Interviewer: The target is a bacterial DUF86 domain-containing protein.

Target sequence: MRSEITDLALRDILHHIDLATEFVANTDLVVFKNDLRTLYAVTRCLEIISEASRRVANDVKIRHPSIGWRQIAAAGNVYRHDYEDVAAQMVWDTVHRALPALRAAVSRELADKLQSPVPPHTHRGTPPPPVDG

Starting binder sequence: SVHEQIDELFPGLSPEVLQGLREAVDENPEAQETAAKIPVASDEELAEKAKLLIKFYAEYLKRKAAQ

Modelled complex:
């Protein structure tokens, strides 16, 4: 059974991938590089994704070995620098080249959450087991 | 190699950005040492090395633009 902490982290990741994607959906790199408001909003999404990835249980990460989980966890604050032109290019690349594979992995894990195991035989009419670990 | 370590650390970056980062590392011995230690880095150390490599890259781009 996957923990509640992992479930919340996976939902945070999915939500912020979708936000980041939406924020750049109708723009191009040239416009994006000159749009500090959007750059900051997308950068914040990536920070949240990075932090949430650290709360995902290792058994989930092992099921998706093509995802660079260590690298995602390491990269969260890399994009916030005084070097905004470099940051804009890196953020743009990450949203378009890295997030789709992460989204697919997270979406698959969240779909599997709908299959809750039957609780083991428990003493007295105890409530259902918790979903966290 | 150092270049392979850079590519693996930043898997979402475009070839253009990765090539620029490799060039910045090639010219800077401190950046070379930082990248060489990626394989033995702890999770916390990896984040700091990533930040340092981007700092070196940004400094490289500034020098290149000023030439």

Designer: Every complex here is a computed model, and every outcome is predicted rather than measured.

Interviewer: The first candidate changes the binder's L to Q at position 13, T to V at 34 and K to A at 49. What happens?

Designer: The modelled interface improves, making this the incumbent. In a binder loop, L13 lies against target M90. Q13 keeps that contact and adds hydrogen bonds to the target's M90 backbone and T94. Helical positions 34 and 49 make no lasting contact, so Q13 is the likeliest contributor, though it is not isolated.

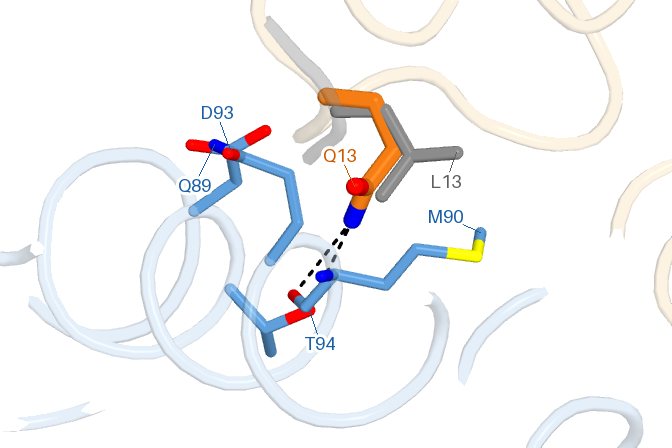
L to Q at position 13, with the old side chain gray, the new one orange and target Q89, M90, D93 and T94 blue. Throughout, dashed lines are the polar contacts of just the one model drawn; some don't hold up in repeat predictions, and the text doesn't count them.

Interviewer: What about L to M at position 9, F to V at 10 and D to N at 43?

Designer: That is far inferior by the score. In helix 4, neutral N43 loses the salt bridge to target R70, and binder S42 loses its backbone hydrogen bond there. The two helix 1 mutations preserve their contacts, which suggests the missing charge matters.

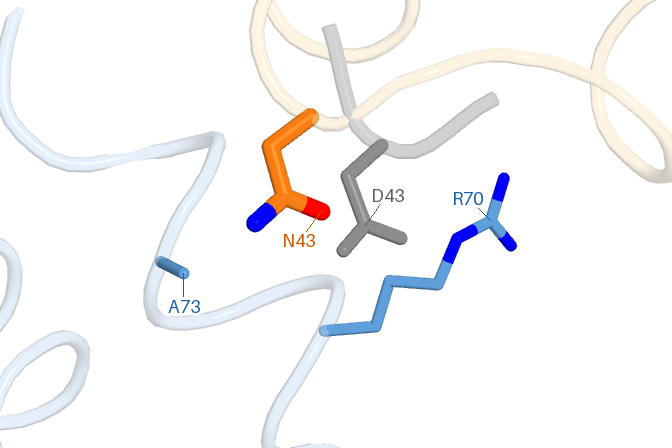
D to N at position 43, beside target R70 and A73.

Interviewer: And L to M at position 46, in helix 4?

Designer: It is about level with the incumbent, so L46 stays. Leucine rests on target R70 and A74, methionine only on R70. A new backbone hydrogen bond from binder E8 to target Q71 may compensate.

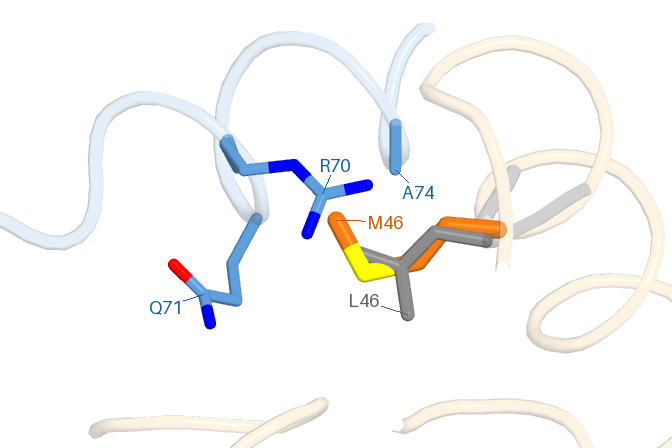
L to M at position 46, with target R70, Q71 and A74.

Interviewer: How does P to V at position 15, in helix 2, fare?

Designer: The score hardly moves, and proline remains. Its faint contact with target R97 disappears, as does binder S14's packing there, so neither seems important.

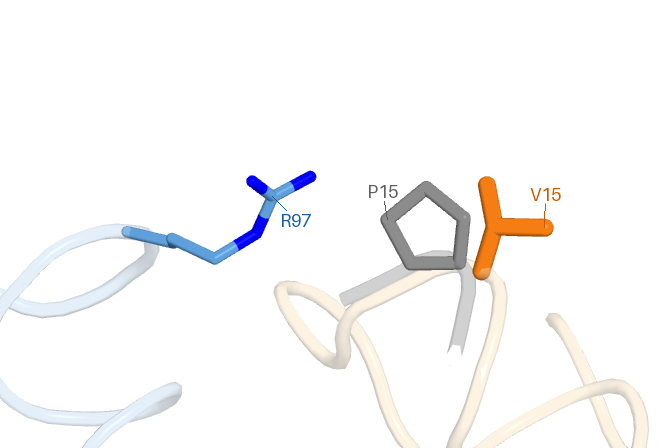
P to V at position 15, near target R97.

Interviewer: Next come V to S at position 17, L to A at 46 and A to G at 58.

Designer: The modelled interface deteriorates sharply. All three side chains shrink, loosening helix 2 from target Q89 and M90, and helix 4 from target R70, A74, Y83 and V86. New backbone hydrogen bonds elsewhere apparently cannot replace that packing.

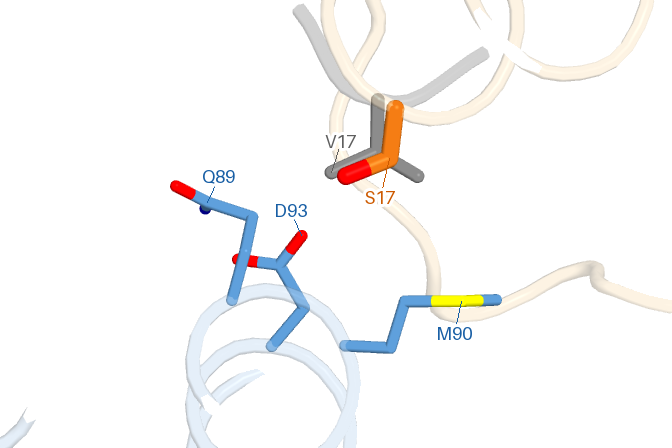
V to S at position 17, facing target Q89, M90 and D93.

Interviewer: What of L to N at position 9, V to H at 17 and Y to V at 57?

Designer: By the score, it is far inferior. In the incumbent, V17 meets target Q89 and M90, Y57 meets target V86, and L9 grazes target Q71. The candidate cannot be placed reliably, so there are no new contacts to explain the result.

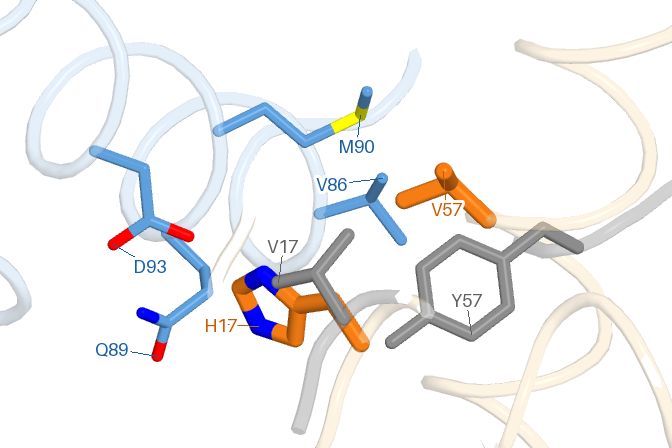
V to H at position 17 and Y to V at 57, overlaid on the earlier design's pose near target V86, Q89, M90 and D93.

Interviewer: Take E to Q at position 8, P to M at 11 and A to S at 36.

Designer: This candidate is superior by the score, and all three mutations carry forward. Loop residue 11 shifts its packing from target Q71 to G68, where a flexible methionine may exploit the space beside glycine. Binder residue 8 still skims target Q71, and 36 has no stable contact. Their separate contributions are unresolved here.

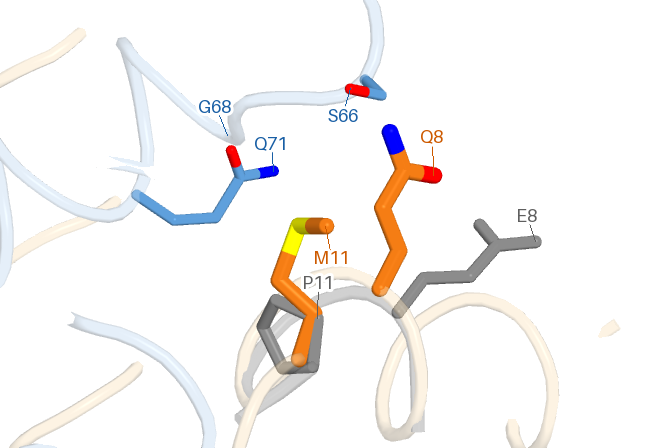
P to M at position 11 and E to Q at 8, with target S66, G68 and Q71.

Interviewer: On this incumbent, what does L to M at position 46 do?

Designer: The result is again roughly even, and leucine is kept. Methionine now holds target R70 and A74 and also reaches Q71. Either long hydrophobic side chain seems to serve.

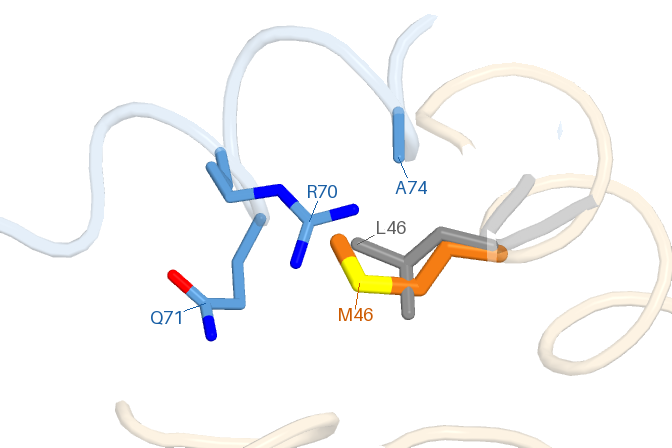
L to M at position 46, against target R70, Q71 and A74.

Interviewer: Consider V to T at position 17, Y to R at 57 and A to V at 58.

Designer: The modelled interface deteriorates greatly. T17 loses its packing against target Q89 and M90, R57 only brushes target V86, and V58 shifts from target Y83 to V86. Binder D43's salt bridge also goes. More polar residues probably suit these packing sites poorly.

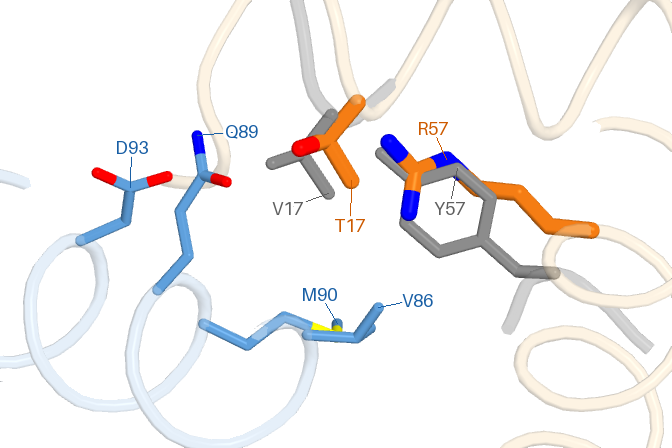
V to T at position 17 and Y to R at 57, with target V86, Q89, M90 and D93.

Interviewer: And the reversal, Q to E at position 8?

Designer: The score is essentially unchanged, so Q8 stays. Both residues only graze target Q71. The earlier gain therefore probably comes from binder M11, S36 or both.

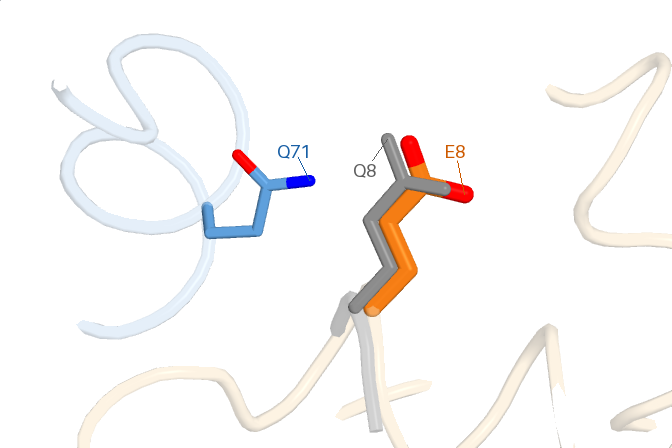
Q to E at position 8, beside target Q71.

Interviewer: Within helix 4, what about I to E at position 54, Y to V at 57 and A to R at 58?

Designer: That candidate is far inferior by the score. The original residues cover target V78, M90, V86 and Y83. Placing charges against this largely hydrophobic surface is plausibly costly, but the model finds no dependable arrangement to inspect.

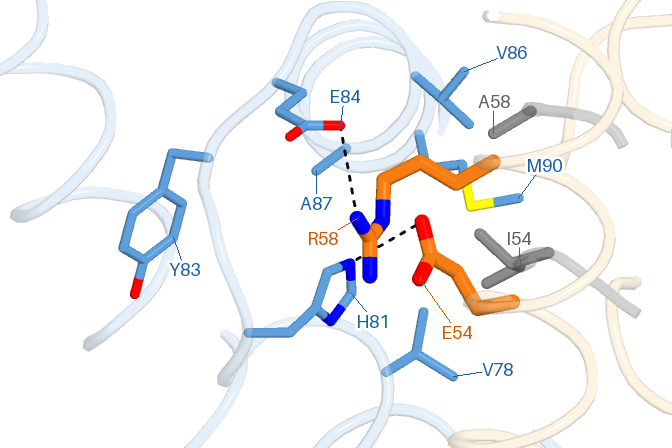
I to E at position 54 and A to R at 58, with target V78, Y83, V86 and M90.

Interviewer: Suppose we have L to K at position 9, P to L at 15 and E to L at 59.

Designer: The modelled interface deteriorates severely, and the contacts do not explain why. K9 adds a light touch on target A74 to that on Q71, L15 leaves target R97, and L59 just reaches target Y83.

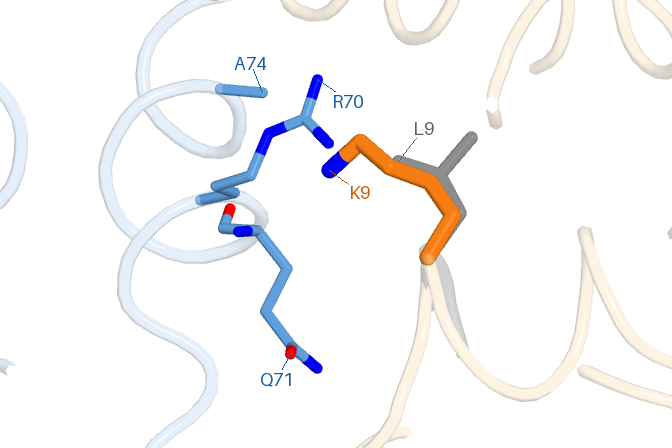
L to K at position 9, near target R70, Q71 and A74.

Interviewer: How about G to Y at position 12, Q to W at 13 and A to D at 58?

Designer: It is inferior by the score. Y12 gains packing and hydrogen bonds, including to target G68. However, W13 loses the bond to target M90's backbone while keeping that to T94, and binder F10 and V17 come off M90. D58 also sits near target E84, where like charges may repel.

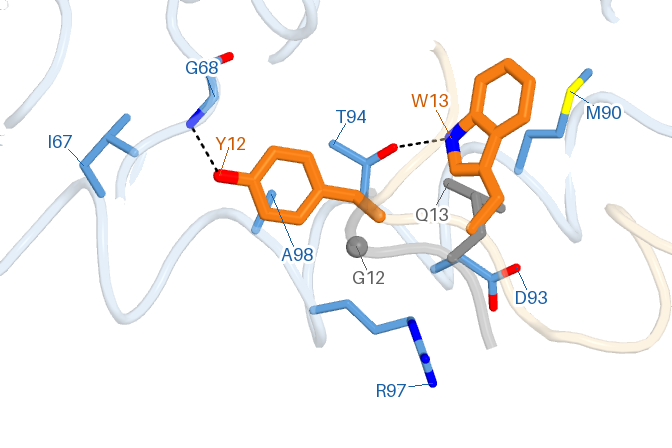
G to Y at position 12 and Q to W at 13, with target G68, M90, T94, R97 and A98.

Interviewer: What follows from A to L at position 47, in helix 4?

Designer: The modelled interface deteriorates. Both residues sit against target A74, and leucine finds no additional partner, suggesting that this site has little room for bulk.

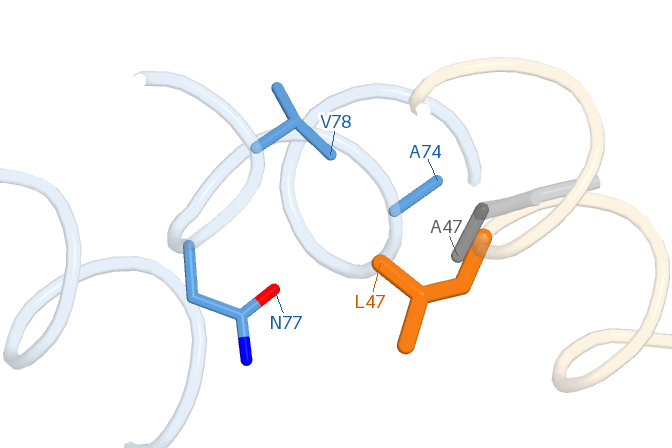
A to L at position 47, facing target A74, N77 and V78.

Interviewer: Now Q to L at position 13, Q to K at 32 and V to P at 40?

Designer: By the score, this is greatly inferior. L13 gives up the hydrogen bonds to target M90 and T94, again pointing to glutamine's value. Loop residue P40 takes over binder A41's backbone bond to target R70, while K32 makes no regular contact. Either could share the blame.

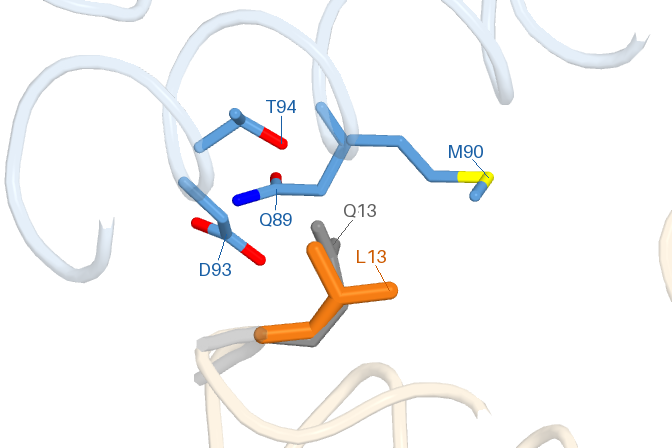
Q to L at position 13, with target Q89, M90, D93 and T94.

Interviewer: What happens with L to R at position 46, A to I at 58 and L to M at 61?

Designer: The modelled interface deteriorates markedly. I58 and M61 gain contacts around target V86, but R46 loses leucine's packing and brings positive charge near target R70, a possible penalty. Binder M11, S14 and K55 lose packing too.

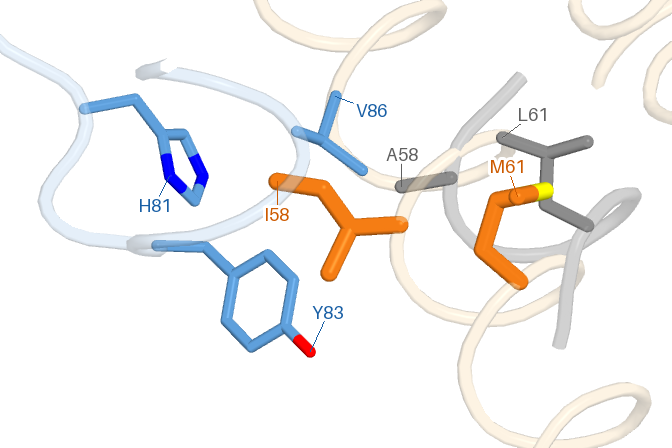
A to I at position 58 and L to M at 61, beside target H81, Y83 and V86.

Interviewer: And A to M at position 50, in helix 4?

Designer: It is superior by the score and becomes the incumbent. Alanine scarcely reaches target V78, whereas methionine lies across A74, A75 and V78. This mutation alone accounts for the gain, probably by filling vacant hydrophobic space.

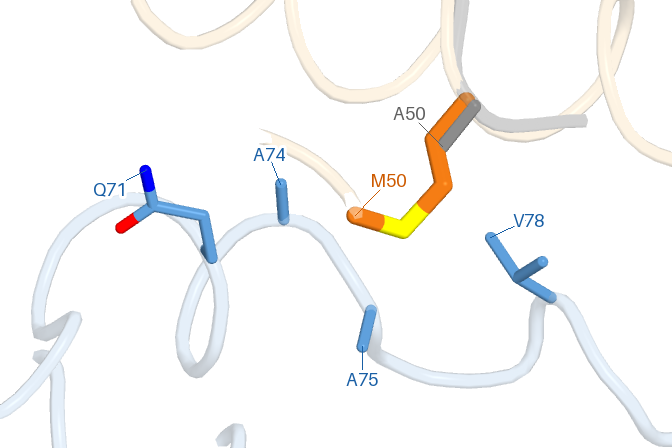
A to M at position 50, with target Q71, A74, A75 and V78.

Interviewer: What about L to M at position 9, A to D at 47 and K to R at 55?

Designer: The modelled interface deteriorates steeply. D47 gains a salt bridge to target R54, but binder S42 loses its bond to target R70, and binder L46 leaves target A74. M9 and R55 preserve the earlier contacts. As with leucine, outgrowing alanine at 47 may be the problem.

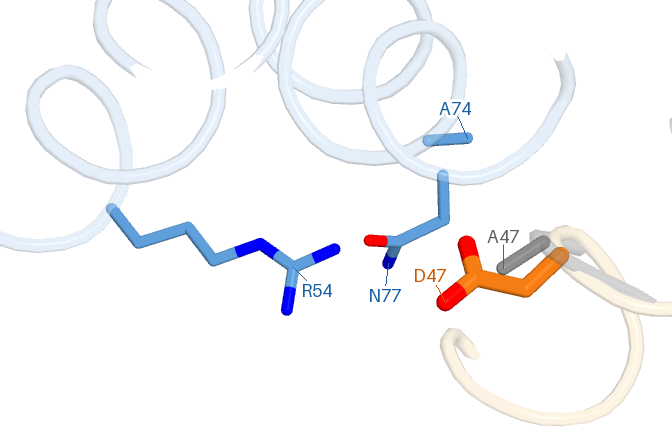
A to D at position 47, near target R54, A74 and N77.

Interviewer: Which design is best overall?

Designer: The one carrying Q8, M11, Q13, V34, S36, A49 and M50. It is far superior to the start by the score, and its interface is confidently predicted.

Final sequence: SVHEQIDQLFMGQSPEVLQGLREAVDENPEAQEVASKIPVASDEELAEAMKLLIKFYAEYLKRKAAQ

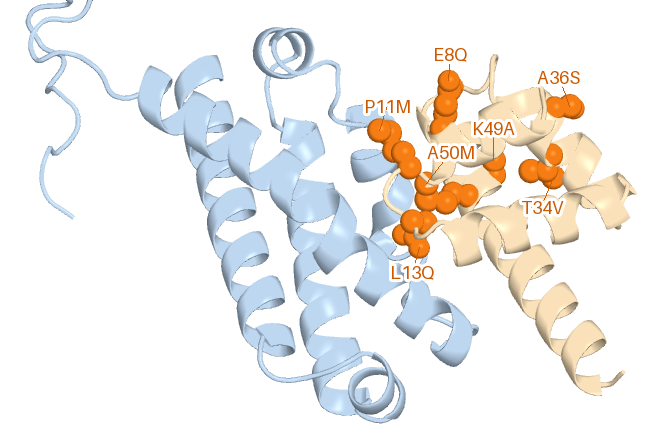
The whole final complex, with the target pale blue, the binder pale orange and side chains that differ from the start as orange spheres.

Interviewer: What does this target want from a binder?

Designer: The predictions favor hydrophobic packing along binder helix 4: leucine or methionine at 46, methionine at 50, I54 and Y57, covering target A74, A75, V78, V86 and M90. Binder F10 and V17 add to the packing around M90.

They also favor specific polar partners: binder Q13 for target M90's backbone and T94, binder S14 for target D93, and acidic binder D43, with the backbone at 41 and 42, for target R70.

They favor keeping alanine at 47 and, less certainly, at 58. Judging from combined mutations, they argue against removing the charge at 43, shrinking the packing residues, or making positions 17, 46, 54 and 58 polar or charged.